Target, an HTH LytTR-type domain-containing protein from Portibacter: MYSFVAFCITQNQDMKIINPLIRKEGEINLMTASKAKIKLISSNKIHIIHKADILYLSADSNYCKVVLKSGKKILCSQTLKSVQEKLKSPHFFRCHQSYVFNMNYLESVCSTMSELHLIDGTIVPISRSNRAELKSLLKIWFD

Starting nanobody, numbered sequentially rather than by an antibody scheme: EVQLVESGGGLVQAGGSLRLSCVASGITLEDDPLAWYRQPPGNERDWVATILNDKTDEADSVKGRFTVSRDNAKNTLYLQMNSLEPEDTATYYCWDRTNLIWGQGTLVTVSS

Backbone model:
């Protein structure tokens, strides 16, 4: 399901996952489930999707293009910033003024930290101002 | 309302120490990746340090002098700054990557 980064060595790695088996405290599971989805608004409909299905976001003029790991693309009537704020998830990193990527689908990062590669072959630039934090996060997140 | 409030900045002489605090309200910081950034006068914000769970990392320019930590019981992020240099003069911000929230900043001035 999720890709793990060890310089392009991937496995279905266990993030620190809150176990949803606590049914008697049902509100905790419901809150966890509600945080797993995001509502996206396009010009002709409302999309309810799992955040885990999102590969990356990109800016497209005043719109935000949401690219799913399935290859499906949703053109949202909201800005990249607005969609990023709704994600409320530490797995999504704004690596460039025009891109937010899901770190769970990172395949590799070039040694200069100028670009990254996602599991579908997409190449995303990393702006200079974001390289230091991203490098640190990759080190401590996947260590 | 969700907010992060930094404190502990001030004027300090080179070689001195300060401890910055960032107190969160309206959210819990416990599992969030948290960071300190700083903005020197007239410059862009620079990453200073990150904490995720028990793991920390600091920028090369401050490694060995600054230590990031947190106290989950107090919902507070800390930055211990030792051996301060004039180049450390900046407004320091805490950053919660999950909620995408910046604090208002606390000014640190290091005089020679």
């Amino acid at each position: 399901m999720y890709s793990f980064v060890a310089f392009c060595i991937t496995q279905n790695q266990d993030m620190k996952i809150i176990n949803p088996l606590i049914r008697k405290e049902g509100e905790i599971n419901l809150m966890t489930a509600s945080k797993a989805k995001i509502k996206l608004i396009s010009s002709n409909k409302i999309h309810i999707i799992h955040k885990a299905d999102i590969l990356y976001l990109s800016a497209d003029s005043n719109y935000c293009k949401v690219v799913l790991k399935s290859g499906k693309k949703i053109l949202c009537s909201q800005t990249l910033k607005s969609v990023q704020e709704k994600l409320k998830s530490p797995h999504f990193f704004r690596c460039h003024q025009s891109y937010v990527f899901n770190m769970n689908y990172l395949e590799s990062v070039c040694s200069t930290m100028s670009e990254l590669h996602l599991i579908d072959g997409t190449i995303v630039p990393i702006s200079r101002s974001n390289r230091a934090e991203l490098k640190s996060l990759l080190k401590i997140w996947f260590d | 309302e969700v907010q992060l409030v930094e404190s502990g900045g001030g004027l300090v002489q080179a070689g001195g120490s300060l401890r910055l605090s960032c107190v969160a309200s309206g959210i819990t910081l416990e599992d969030d990746p948290l960071a300190w950034y700083r903005q020197p006068p007239g410059n862009e914000r620079d990453w200073v340090a990150t904490i995720l769970n028990d793991k920390t990392d600091e920028a090369d320019s401050v490694k060995g002098r600054f230590t990031v930590s947190r106290d989950n019981a107090k919902n507070t992020l800390y930055l211990q700054m030792n051996s301060l240099e004039p180049e450390d003069t900046a407004t320091y911000y805490c950053w919660d990557r999950t909620n995408l929230i910046w604090g208002q900043g606390t000014l640190v001035t290091v005089s020679s």

The site combines the target's Q84–F93 stretch with a helical face running from A132 to W141. The nanobody reaches it with all three CDRs, plus framework residues Y37 and W47. All structures and binding effects here are computed, not measured, and may be mistaken. Each trial modifies the template, meaning the best design so far.

## Trial 1: L52H/N53Y

In CDR2, L52 rests on target I140 and W141, while N53 has no steady contact. When L52H/N53Y is introduced, predicted binding improves, and this becomes the template. H52 gives up I140 but hydrogen bonds to W141 while still packing against it. Y53 finds no steady partner, so histidine is the likelier contributor, though neither substitution is tested alone.

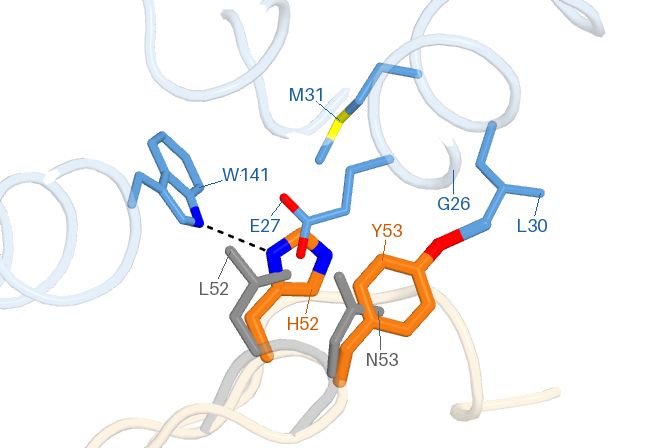
L52H/N53Y near target W141, with the old binder overlaid on the new pose: old side chains gray, new ones orange, target residues blue. The close-ups each come from a single predicted structure, whose polar contacts are dashed; the text counts only contacts that most of the models share.

## Trial 2: T56F/R97Q

T56 in CDR2 grazes target I140. R97 in CDR3 lies against target P90, F93 and L137 and forms a salt bridge with E133. Computed for T56F/R97Q: much weaker binding. F56 still only grazes I140. Q97 keeps F93 and hydrogen bonds to the F92 backbone, but loses arginine's other contacts, plausibly because it is shorter and neutral.

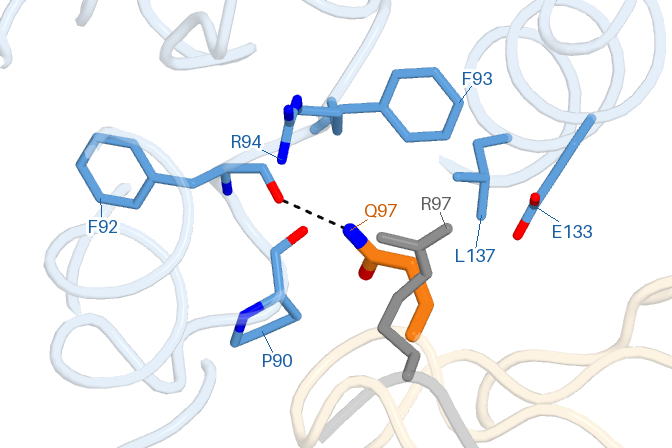
R97Q beside target P90, F92, F93, E133 and L137.

## Trial 3: D31Y/W95F

D31 in CDR1 has no steady contact, and W95 in CDR3 just brushes target E133. Scored against the template, D31Y/W95F is predicted to bind about equally well. Neither new ring engages the target consistently, suggesting these positions contribute little here. The template stays.

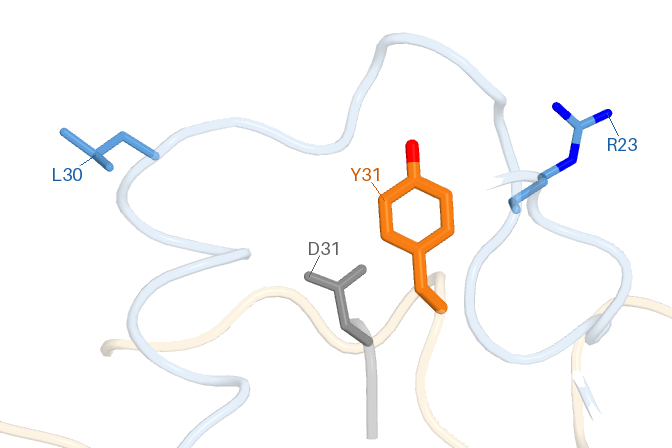
D31Y with target R23 and L30.

## Trial 4: P33N

P33 in CDR1 sits against target P90. Relative to the template, P33N seems in the model to strongly disfavor complex formation. No reliable pose emerges, so contacts cannot explain why. Proline's rigidity or nonpolar packing may matter in this background.

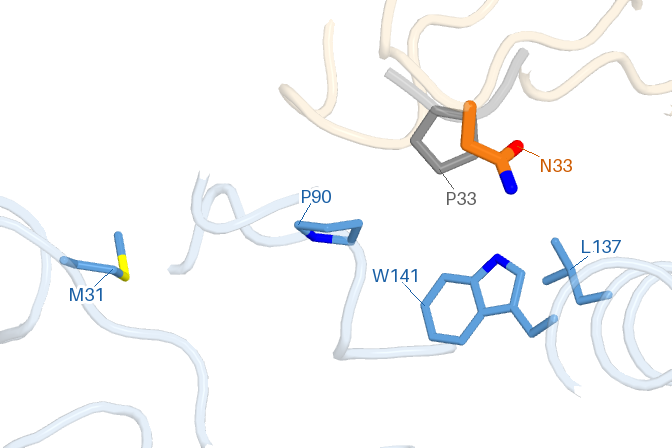
P33N near target P90, L137 and W141.

## Trial 5: H52F/T98S

H52 packs against and hydrogen bonds to target W141, while T98 in CDR3 touches target P90. H52F/T98S in the nanobody: predicted to be a far poorer binder, with no dependable pose. Phenylalanine lacks histidine's polar nitrogens and serine lacks threonine's methyl group, and either loss could matter.

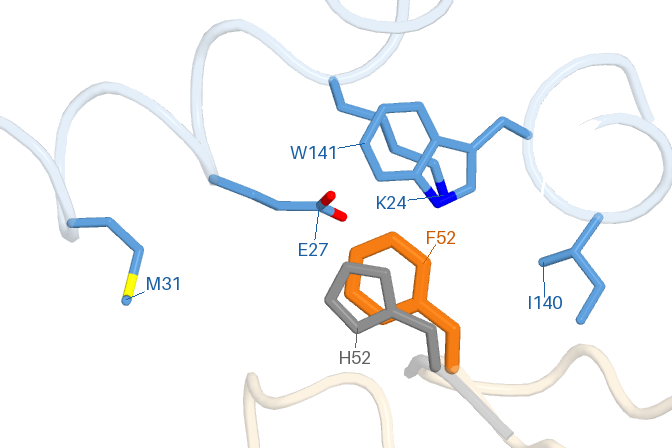
H52F near target I140 and W141.

## Trial 6: K55Y/R97K

K55 in CDR2 leans on target I140, and R97 spans target P90, F93, L137 and E133. With K55Y/R97K introduced, predicted binding declines sharply and the pose becomes uncertain. Keeping a positive charge at 97 is not enough for this pair, though the tyrosine could be responsible.

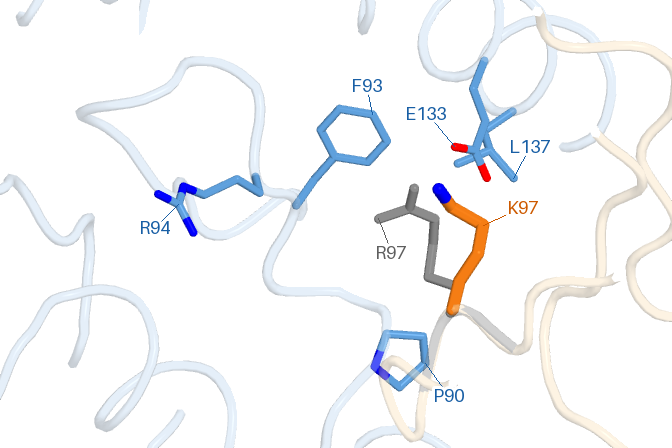
R97K laid onto the earlier pose, near target F93, E133 and L137.

## Trial 7: R97Q

R97, with its packing and its salt bridge to target E133, now changes alone. Computed for R97Q: much weaker binding. Q97 again meets the target's F92 backbone and F93, but P90, L137 and E133 drop away, and binder D57 loses target I140. This substitution alone could therefore account for the outcome of trial 2.

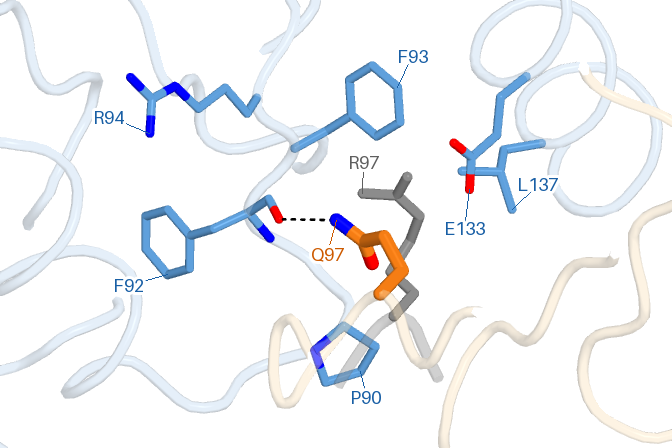
R97Q with target P90, F92, F93, E133 and L137.

## Trial 8: P33F/K55Y

P33 contacts target P90, and K55 contacts target I140. The P33F/K55Y variant is judged far worse than the template in predicted binding, and cannot be placed with confidence. Two added rings may crowd the interface, but their effects cannot be separated.

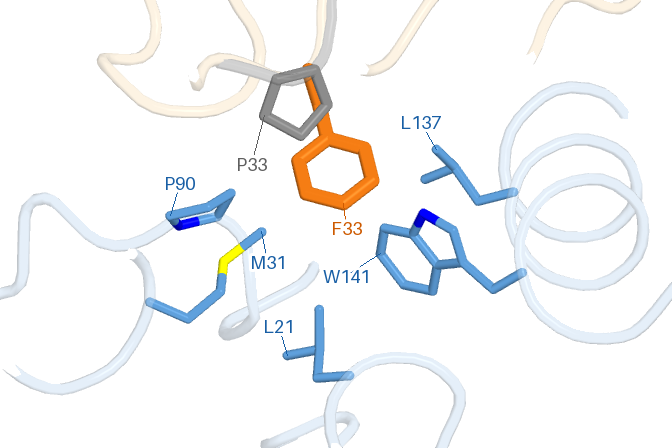
P33F laid onto the earlier pose, near target P90, L137 and W141.

## Trial 9: R97V/L100S

R97 reaches target P90, F93, L137 and E133, while L100, further along CDR3, lies on target Q84 and E85. Relative to the template, R97V/L100S is predicted to strongly disfavor complex formation. There is no trustworthy pose to inspect, but shortening both side chains plausibly removes too much packing.

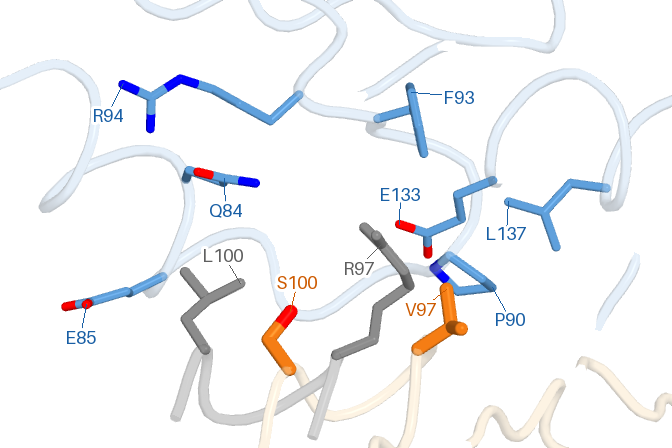
R97V/L100S near target Q84, E85, F93 and E133.

## Trial 10: P33N/R97Q

P33 and R97 both touch target P90, with R97 also reaching F93, L137 and E133. P33N/R97Q in the nanobody: predicted to be a better binder, and the new template.

N33 hydrogen bonds to the target's P90 backbone and W141, and packs against both residues and L137. Q97 holds the F92 backbone and F93, while binder H52 loses its hydrogen bond to W141 but keeps the packing. Each substitution was strongly unfavorable alone, so the gain needs both. Perhaps the smaller glutamine lets N33 settle against P90 and L137, replacing contacts that arginine supplied.

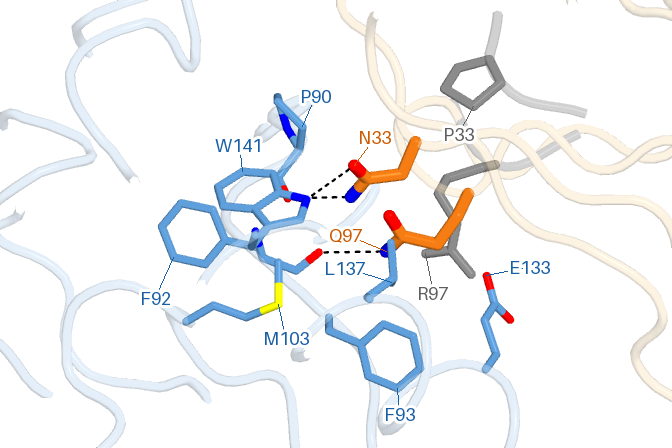
P33N/R97Q among target P90, F92, F93, L137 and W141.

## Trial 11: E30S/T56F

E30 in CDR1 has no steady contact, and T56 only skims target I140. When E30S/T56F enters the template, predicted binding falls steeply and no convincing pose remains. Such sparse contacts do not explain the loss.

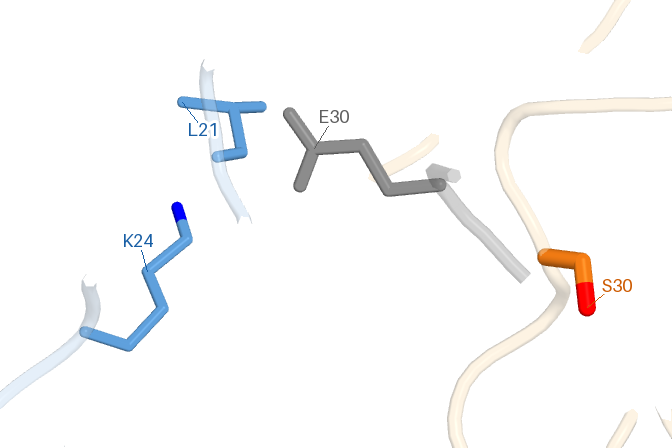
E30S laid onto the earlier pose, near target L21 and K24.

## Trial 12: H52W/K55Y

H52 now rests against target P90 and W141, and K55 against I140. Computed for H52W/K55Y: much weaker binding, without a settled pose. The larger rings may fit poorly here. K55Y has accompanied three large losses, but always with another substitution, so its role remains unproven.

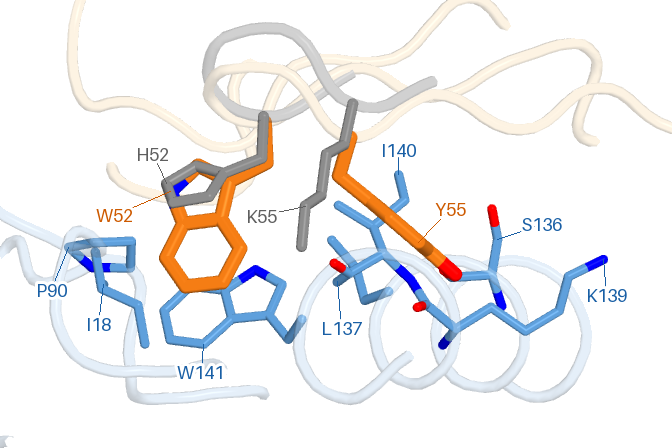
H52W/K55Y laid onto the earlier pose, near target P90, I140 and W141.

## Trial 13: D31S/L100N

D31 lightly touches target P90, and L100 covers target Q84 and E85. Against the template, the predicted binding of D31S/L100N is judged far worse. S31 keeps its marginal contact, whereas N100 only brushes target K81, Q84 and E85. Lost leucine packing is the likelier cause, since even polar helix residues offer carbon surface to a nonpolar neighbor.

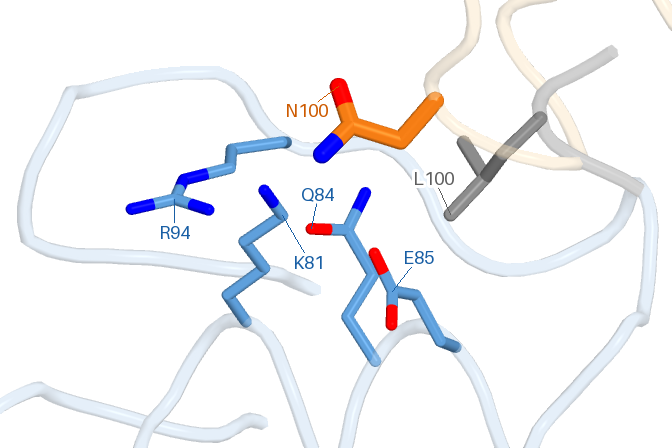
L100N beside target K81, Q84 and E85.

## Trial 14: N33S

N33 links the target's P90 backbone and W141 by hydrogen bonds and also contacts L137. In the model, N33S seems to strongly disfavor complex formation. S33 makes neither bond and merely grazes P90 and L137, and binder T50 loses target L137 too. Serine is probably too short to bridge the gap that asparagine's amide spans.

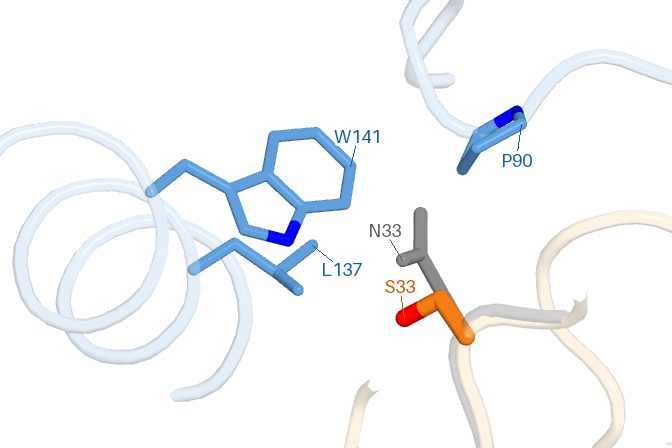
N33S near target P90, L137 and W141, with the old binder overlaid on the new pose.

## Trial 15: T56W

T56 makes only glancing contact with target I140. T56W in the nanobody: expected to be a better binder, so it is carried forward. W56 itself still hardly touches I140, but binder T50 gains a hydrogen bond to target S136. The benefit may be indirect, through the positioning of CDR2. It is no general case for aromatics, since both T56F-containing pairs fared badly.

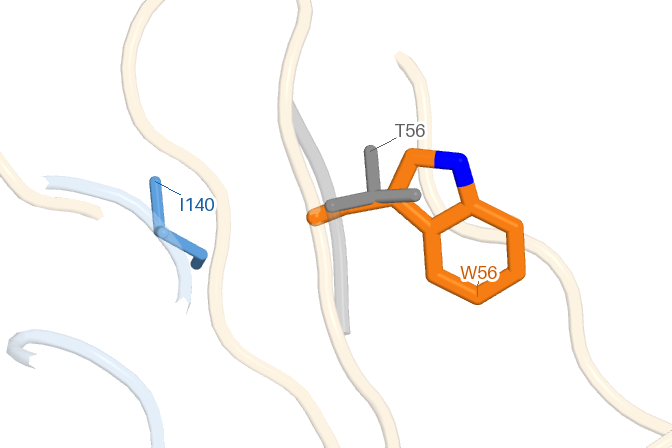
T56W beside target I140.

## Trial 16: T50R/Y53V

T50 in CDR2 hydrogen bonds to target S136 and nestles against L137 and I140, while Y53 has no steady contact. When T50R/Y53V is introduced, predicted binding drops sharply, leaving no reliable pose. A long, charged arginine probably suits this partly nonpolar spot poorly, although valine may contribute.

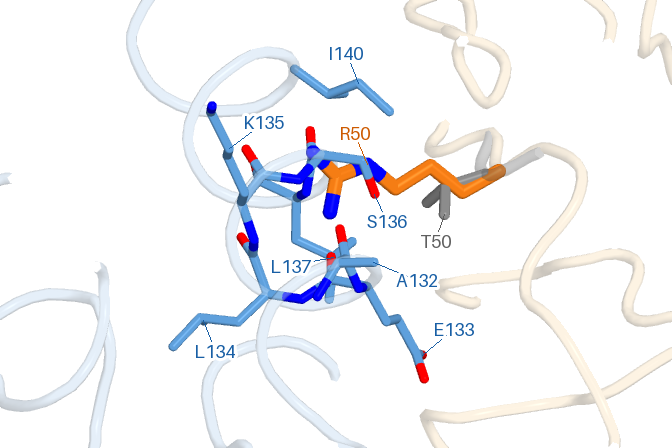
T50R laid onto the earlier pose, near target S136, L137 and I140.

## Trial 17: N99K/L100I

In CDR3, N99 brushes target K88, and L100 lies on target Q84 and E85. Computed for N99K/L100I: essentially unaltered binding, so the template stays. K99 has no steady partner, and I100 still packs against Q84. Set beside the serine and asparagine variants, this suggests that nonpolar bulk matters more at 100 than exact shape.

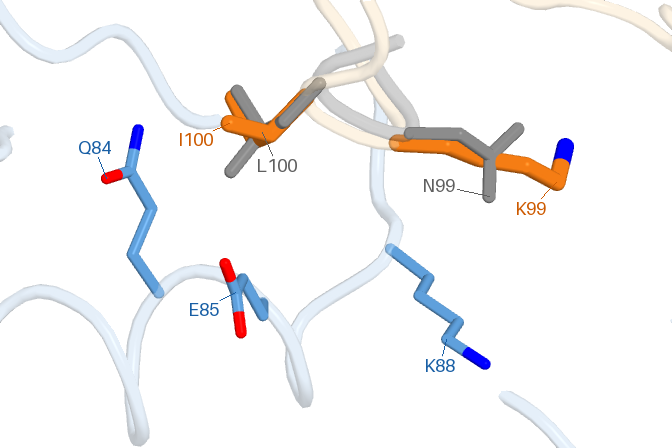
N99K/L100I near target Q84, E85 and K88.

## Trial 18: Y53F/Q97V

Y53 has no steady contact, while Q97 hydrogen bonds to the target's F92 backbone and packs against F93. The Y53F/Q97V variant is judged far worse in predicted binding. F53 stays disengaged. V97 touches target F93 and E133, but its side chain cannot hydrogen bond, and binder L100 loses target E85. The missing backbone bond is a plausible cause, though Y53F is not tested separately.

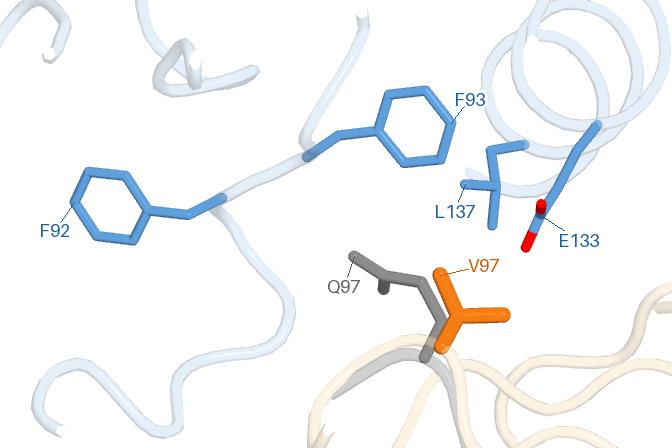
Q97V among target F92, F93, E133 and L137.

## What the predictions favor

The best design carries P33N/L52H/N53Y/T56W/R97Q and is predicted to bind far better than the start, with a confidently modelled interface: EVQLVESGGGLVQAGGSLRLSCVASGITLEDDNLAWYRQPPGNERDWVATIHYDKWDEADSVKGRFTVSRDNAKNTLYLQMNSLEPEDTATYYCWDQTNLIWGQGTLVTVSS

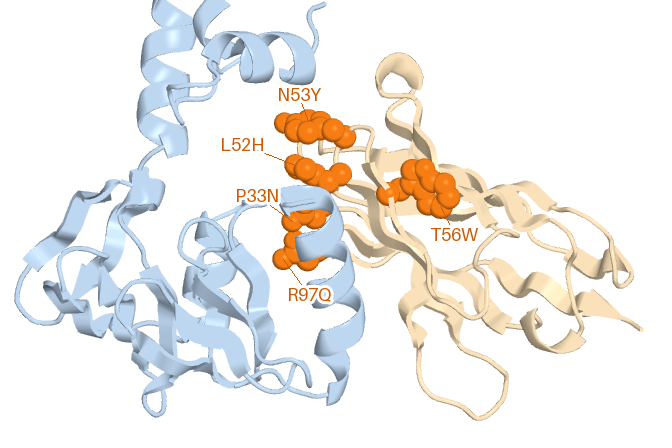
The final complex, target pale blue and binder pale orange, with side chains that differ from the start as orange spheres.

The predictions favor a matched pair of amides: binder N33 bridging the target's P90 backbone and W141, and Q97 holding the F92 backbone beside F93. Around them, they favor a compact T50 against target S136, L137 and I140, H52 on W141, and leucine or isoleucine at 100 against Q84. W56 helps for reasons the contacts leave unclear.

Other binder contacts, never varied alone, are sensible to keep: Y37 and W47 on the target helix around E133, K55 on I140, the D57 salt bridge to K139, and T98 along K88–P90.

Avoid introducing N33 or Q97 without the other, or shortening 33 to serine. With less certainty, since the evidence comes from paired substitutions, avoid arginine at 50, larger rings at 52 or 55, valine at 97 and small polar residues at 100.